# Swapping side chains on a minibinder for a family 108 glycoside hydrolase

Our target was a glycoside hydrolase family 108 protein from Alphaproteobacteria: MKENFSAALKHVLKFEGGYSDHPLDPGGATNLGITKRTLERFRKRSVTKSEVRALKSSEAAAIYRKDYWNLAACDRLPPGIDLAVFDCAVNQGVGRARKWLQQAARVRADGAIGERTIAAVKTADGRALLLEFMALRMRHYGLLSRLFSAFGLGWSRRLMATMAEAMALQRPKNAYPKSKV

Our starting point was this 94-residue minibinder: NEYEELKELFYELRDAFKEMVDVYFEGFLENAKNGINPDKELDEDSSLGKQYRRHGSGELSKEELVKESKKARKYQIEFLDKFIKELLKKLEKQ

Co-folded model of the target and the binder:
């Protein structure tokens, strides 16, 4: 749903953090979940650590819309499914989010969100689709053995919060999720 | 009424998450016993890809993977019960 991006981004940013600098990370300094390398790619020029620290929320939003929300076709997804798929795209990767949506909707999981995928998503039982999609996310977390020991608790918190918010958005009264309803 | 509907939603969330933990975590444990580690397939721009780069390249033994998988399952169940209780308290207070 087009109108859901701002609320969905607010949800995702709860988990991505503010400015950090990890000297051993080849991606470089990070702010609002956006790495120095990602910002350089978006601006098509080199940037400094100070420019990463000064990253405005409006530019971060433009990056998240272009590289995650739009690439996962979230404008065309029902309320709750859009949030779950967007959060998955940011956390676990756009390719995984696309394929798991297709798997949960019982269509060919080729990673191309076309008319057949959208039609299947819109006609599916919305709650059953959400639960299957989120189960595929949890399955993936469990397979990440090295990272799970360090981050598994945080991933579980993110997954539960996303499920709760997405399930609330699927209720008829919450079909228009303005984050303040 | 809205209170009862939200309360049902929270119990549905609890039950769905417990089922996912029970059904899918046994498969995860089996993969850990076999030493399967798909960490190398993580997208660089994803949150997980960033965590992988920052955590370093250390690997867990099969025994450590099994131990951590069992510990994580326990934490997920215990945390779920706490989380649902906190959500219900907020709902009652409005």
């Amino acid at each position: 749903m087009k109108e859901n991006f701002s609320a969905a981004l607010k949800h995702v940013l709860k988990f991505e953090g503010g400015y950090s600098d990890h000297p051993l990370d080849p991606g470089g300094a990070t702010n609002l979940g956006i790495t120095k390398r990602t910002l350089e790619r978006f601006r098509k020029r080199s940037v400094t650590k100070s420019e990463v620290r000064a990253l405005k929320s409006s530019e971060a939003a433009a990056i998240y819309r272009k590289d995650y929300w739009n690439l996962a076709a979230c404008d065309r997804l029902p309320p709750g499914i859009d949030l779950a798929v967007f959060d998955c795209a940011v956390n676990q990767g756009v390719g995984r989010a696309r394929k798991w949506l297709q798997q949960a909707a019982r269509v060919r999981a080729d990673g191309a969100i076309g008319e057949r995928t959208i039609a299947a998503v819109k006609t599916a039982d919305g709650r059953a689709l959400l639960l299957e999609f989120m189960a595929l996310r949890m399955r993936h977390y469990g397979l990440l053995s090295r990272l799970f020991s360090a981050f598994g608790l945080g991933w579980s918190r993110r997954l539960m919060a996303t499920m709760a918010e997405a399930m609330a958005l699927q209720r008829p009264k919450n079909a228009y999720p303005k984050s303040k309803v | 009424n809205e209170y009862e509907e939200l309360k049902e939603l929270f119990y549905e969330l609890r039950d769905a998450f417990k089922e996912m933990v029970d059904v899918y975590f046994e498969g995860f444990l089996e993969n850990a016993k076999n030493g399967i580690n798909p960490d190398k397939e993580l997208d660089e721009d994803s949150s997980l890809g960033k965590q992988y780069r920052r955590h370093g390249s250390g690997e867990l033994s099969k025994e450590e993977l099994v131990k951590e998988s069992k510990k994580a399952r326990k934490y997920q169940i215990e945390f779920l019960d706490k989380f649902i209780k906190e959500l219900l308290k907020k709902l009652e207070k409005q």

Let's walk around the site. Binder helices 1 and 3 lay against a largely hydrophobic surface that included target M138, F148, M160 and M163. An acidic binder loop faced target R37, R41 and R96, while helix 2 met target E16, D25, N91 and W155.

Every structure and binding effect here was computed, and none was measured. In each round, a script made one or two swaps in the running best, and the variant was compared with that design.

## Round 1: L87→Y

We began in helix 3, where binder L87 had no lasting contact with the target. The calculation favored L87→Y, and it became the running best. The tyrosine rested against target M160, and binder F10 gained contacts with target M160 and M163. The larger ring probably extended the hydrophobic interface.

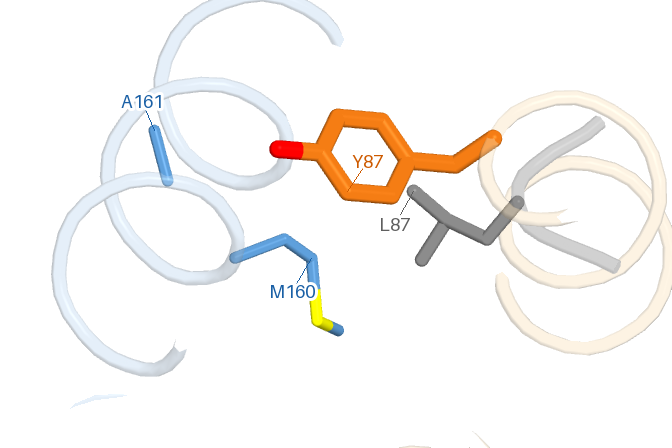
L87→Y near target M160 and A161, with the old binder laid onto the new pose, the old side chain gray, the new one orange and target residues blue. The close-ups each come from a single predicted structure, whose polar contacts are dashed; the description keeps to bonds found in a majority of the models.

## Round 2: Y24→E

Binder Y24, in helix 1, had touched target A135 at the start but had no regular partner in the running best. Y24→E was predicted to be helpful and was kept. The glutamate found no regular partner at this stage either, so the contacts did not explain the gain.

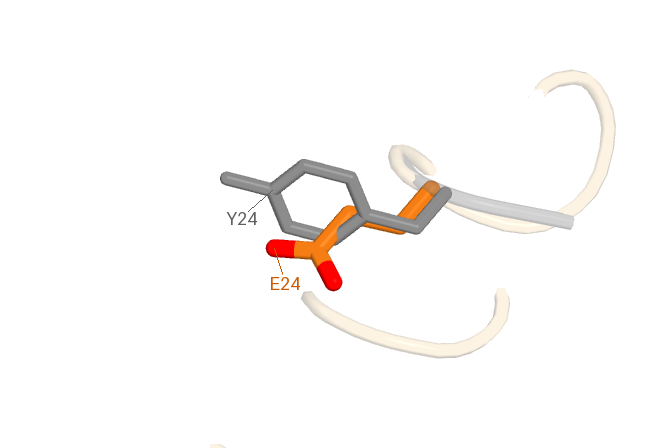
Y24→E, with no target residue close enough to draw.

## Round 3: L42→F

In the acidic loop, binder L42 leaned on target L144. L42→F was disfavored by the calculation and dropped. The phenylalanine failed to hold that contact, and the backbone of binder E41 lost its hydrogen bond to target R96. A rigid ring may have fitted poorly enough to disturb the loop.

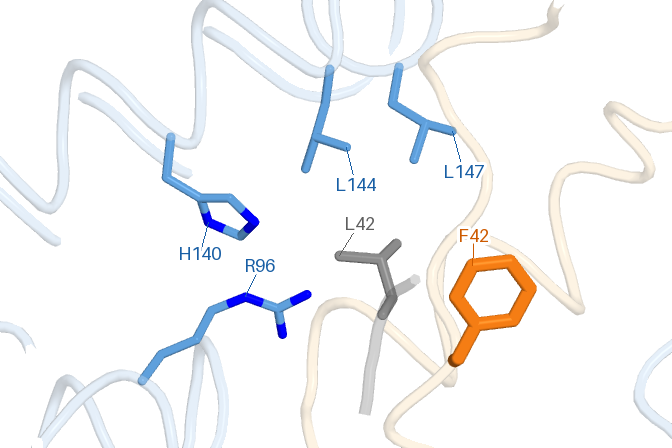
L42→F with target R96, H140, L144 and L147.

## Round 4: Q51→M/R54→D

Both swaps fell in helix 2. Binder Q51 touched target F151 and hydrogen-bonded to target W155. Binder R54 lay against target H22, with a salt bridge to target D25 and a hydrogen bond to target T30.

The pair was predicted to be harmful, so the running best stood. Methionine touched both aromatic rings without the hydrogen bond, aspartate held nothing, and binder K50 and R53 lost their salt bridges too. A thinner polar network was a plausible cause, though we cannot assign it to either swap.

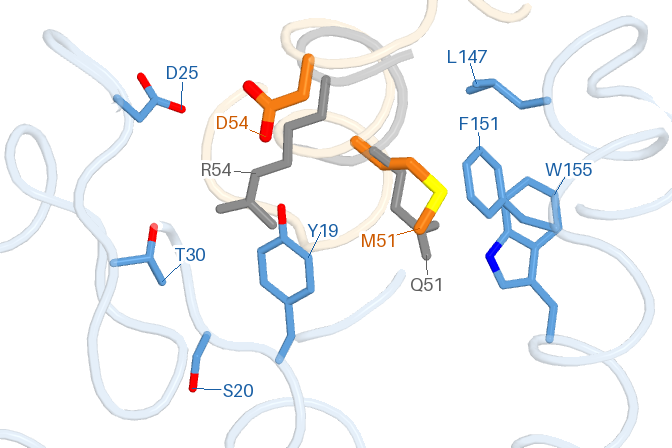
Q51→M/R54→D with target D25, T30, F151 and W155.

## Round 5: L9→R/D45→W

Binder L9, in helix 1, sat among target R127, L131, M163 and M167. In the loop, binder D45 formed a salt bridge with target R41 and hydrogen bonds with target T38 and Y68.

The calculation strongly disfavored this pair, and it was discarded. The variant could not be placed reliably, leaving no new contacts to read. Either swap could have been responsible: one brought positive charge into a greasy patch beside an arginine, and the other put a bulky ring where an acid had been paired.

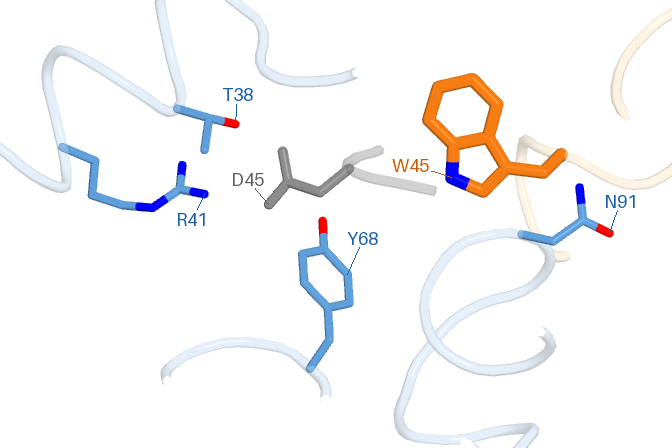
D45→W near target T38, R41, Y68 and N91, with the variant laid onto the earlier design's pose.

## Round 6: R53→Y

Back in helix 2, binder R53 touched target P26 and formed a salt bridge with target D25. R53→Y was predicted to be harmful and was left behind. Tyrosine kept only the proline contact, and binder K50 lost its bridge to target E16. A neutral ring was presumably a poorer match for this acidic patch.

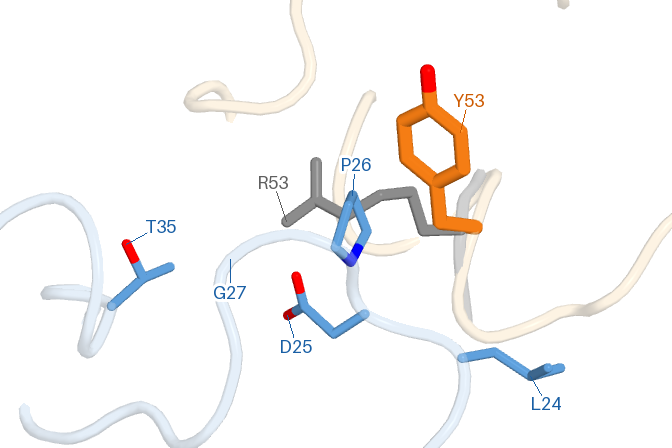
R53→Y with target D25, P26, G27 and T35.

## Round 7: I84→Y

Binder I84, in helix 3, rested on target M160. The calculation was indifferent to I84→Y, so isoleucine stayed. The tyrosine only grazed target M138, suggesting that the extra bulk found little to do.

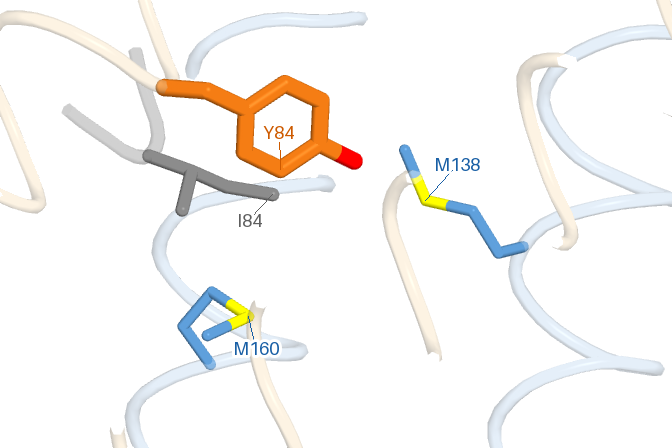
I84→Y with target M138 and M160.

## Round 8: H55→W

At the end of helix 2, binder H55 nestled against target L147 and F151. H55→W was predicted to be very harmful and was rejected. The binder shifted, tryptophan found no stable contact, and binder F28, D39 and E41 lost interactions as well. The double ring was probably too large for the space that histidine had occupied.

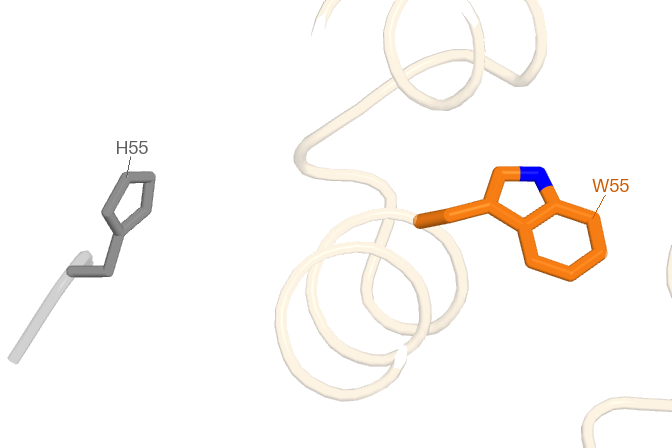
H55→W, with the old binder laid onto the new pose and no target residue close enough to draw.

## Round 9: D39→E/S69→A

Binder D39, in the loop, touched target L147, while binder S69 in helix 3 just brushed target S145. Favored by the calculation, this pair was carried forward.

The glutamate formed a salt bridge with target R146, and the alanine had no consistent partner. Nearby, the backbone of binder G58 gained a hydrogen bond to the same arginine. One extra methylene may have brought the acid within reach, but neither swap was tested alone.

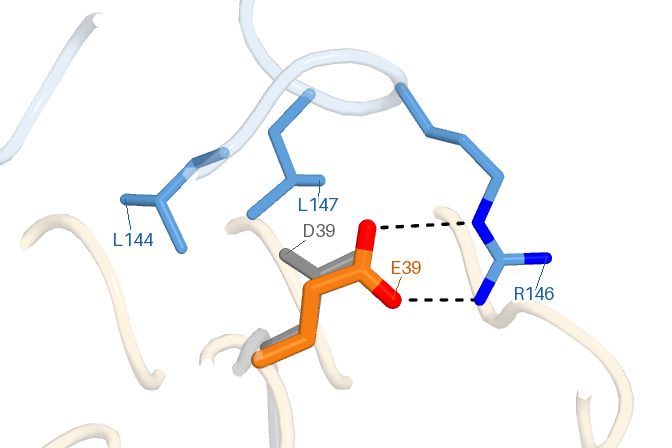
D39→E with target L144, R146 and L147.

## Round 10: M20→R

In helix 1, binder M20 lay across target A135, L136 and R139. M20→R was predicted to be harmless, but brought no gain and was not kept. Arginine retained the latter two contacts and formed a salt bridge with target E132, while binder E39 lost its bridge to target R146. Those changes may have canceled.

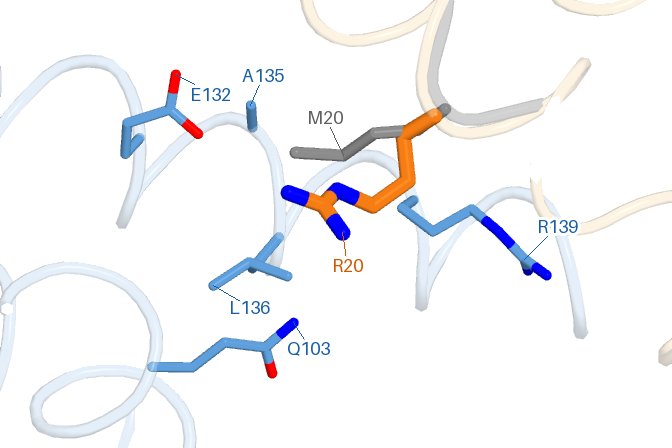
M20→R with target E132, A135, L136 and R139.

## Round 11: V21→M/F28→V

Along the same helix, binder V21 had no persistent contact, and binder F28 touched target R139 and L143. Together the swaps were predicted to be helpful, giving a new running best.

Methionine reached target R139, G142 and L143, while the new valine only skimmed target L143. A flexible chain may have covered this patch better than the ring two turns away had, although the credit belongs to the pair.

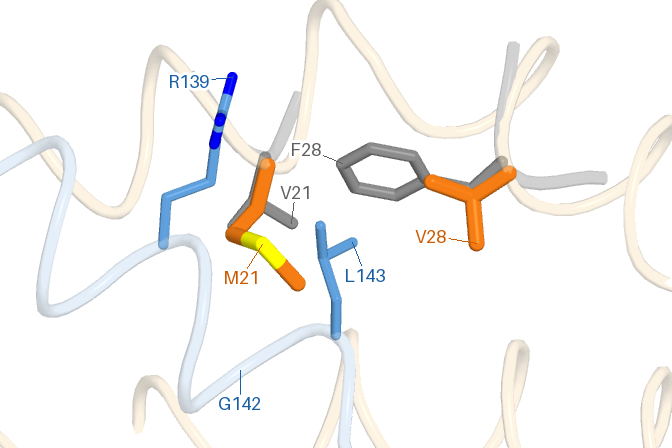
V21→M/F28→V with target R139, G142 and L143.

## Round 12: F83→A

Binder F83, in helix 3, contacted target L153, S156, R157 and M160. The calculation favored F83→A, and it joined the running best.

Alanine still touched target S156 and R157. Elsewhere, binder H55 gained contacts with target R146 and A150, and binder K71 reached target S149. Removing the ring perhaps let the binder settle more comfortably. Notice that a side chain can touch many neighbors without being the best fit.

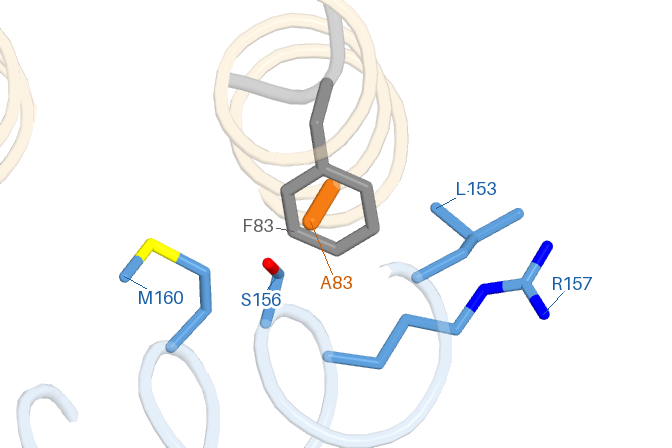
F83→A with target L153, S156, R157 and M160.

## Round 13: L80→M

One turn away, binder L80 sat against target M138 and M160. L80→M came out neutral in the calculation, and leucine remained. Methionine kept only target M138, while binder L13 and F17 gained contacts that may have compensated.

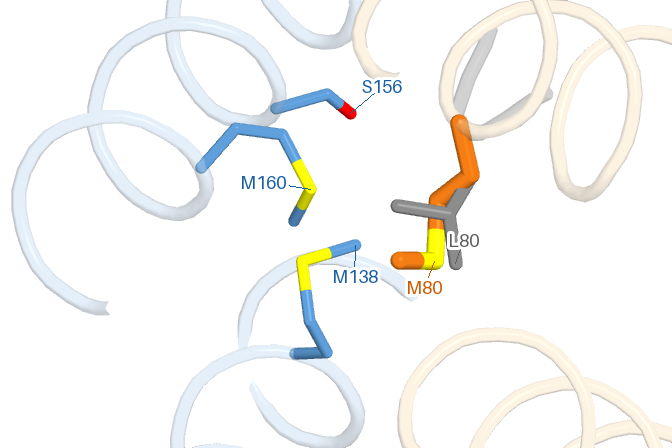
L80→M with target M138, S156 and M160.

## Round 14: K50→R/L80→V

Binder K50, in helix 2, formed a salt bridge with target E16, hydrogen-bonded to the backbone of target G33 and touched target T35. Binder L80 still met target M138 and M160.

Predicted to be harmless but no better, the pair was not adopted. Arginine reproduced the lysine's interactions, and valine held on to target M138. Both swaps apparently preserved enough of the original chemistry.

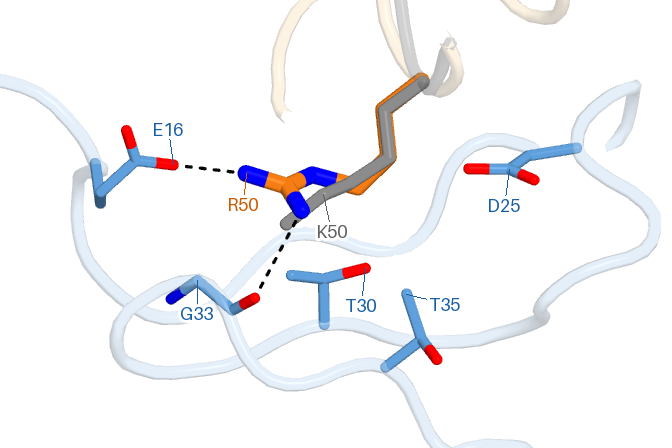
K50→R with target E16, G33 and T35.

## Round 15: R54→E/E68→A

Binder R54 still engaged target H22, D25 and T30, and binder E68 in helix 3 lay against target R146. The calculation neither favored nor disfavored the pair, leaving the running best unchanged.

The new glutamate touched target H22 but sat near the like charge of target D25, and binder K50 lost its salt bridge. Alanine contacted target S145 and R146. These contacts did not readily explain the tie: the alanine may have offset a cost, or arginine at position 54 may have mattered less than it appeared to.

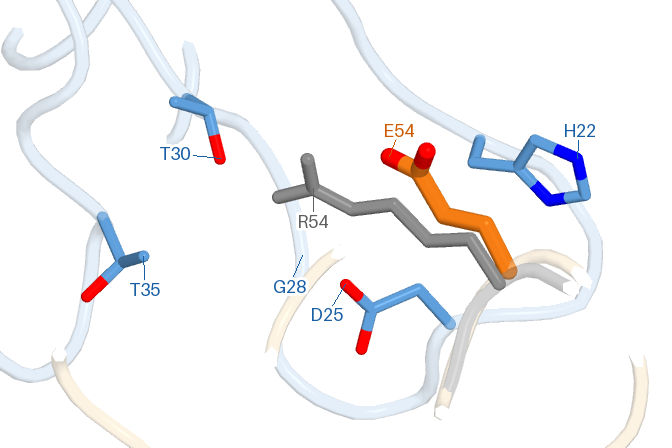
R54→E with target H22, D25 and T30.

## The resulting design

The best design overall was the one from round 12: NEYEELKELFYELRDAFKEMMDVEFEGVLENAKNGINPEKELDEDSSLGKQYRRHGSGELSKEELVKEAKKARKYQIEFLDKAIKEYLKKLEKQ

It carried V21→M/Y24→E/F28→V/D39→E/S69→A/F83→A/L87→Y, and the calculation strongly favored it over the start. In its confidently predicted interface, binder E24 had acquired a salt bridge with target R139.

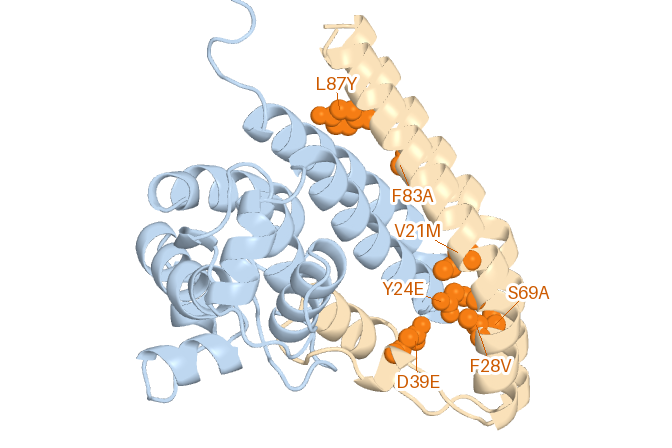
The whole final complex, with the target pale blue, the binder pale orange and side chains that differ from the start as orange spheres.

So what did this target want? The predictions favored a broad hydrophobic face, with binder L9, F10, L13, F17, M21 and Y87 covering a methionine-rich surface and its edges. They preferred tyrosine to leucine at 87 and alanine to phenylalanine at 83, while binder positions 20, 80 and 84 tolerated the alternatives tried.

Around that face, the favored designs matched charges. Binder acids at 24, 39 and 43 to 45 met target arginines, and positive side chains at 50 and 53 met target E16 and D25. The evidence for arginine at 54 was mixed. Binder S47 and L48, never varied, made backbone hydrogen bonds with target N91.

The predictions argued against phenylalanine at 42, tyrosine at 53 and especially tryptophan at 55. They also disfavored Q51→M/R54→D and, strongly, L9→R/D45→W, each judged only as a pair.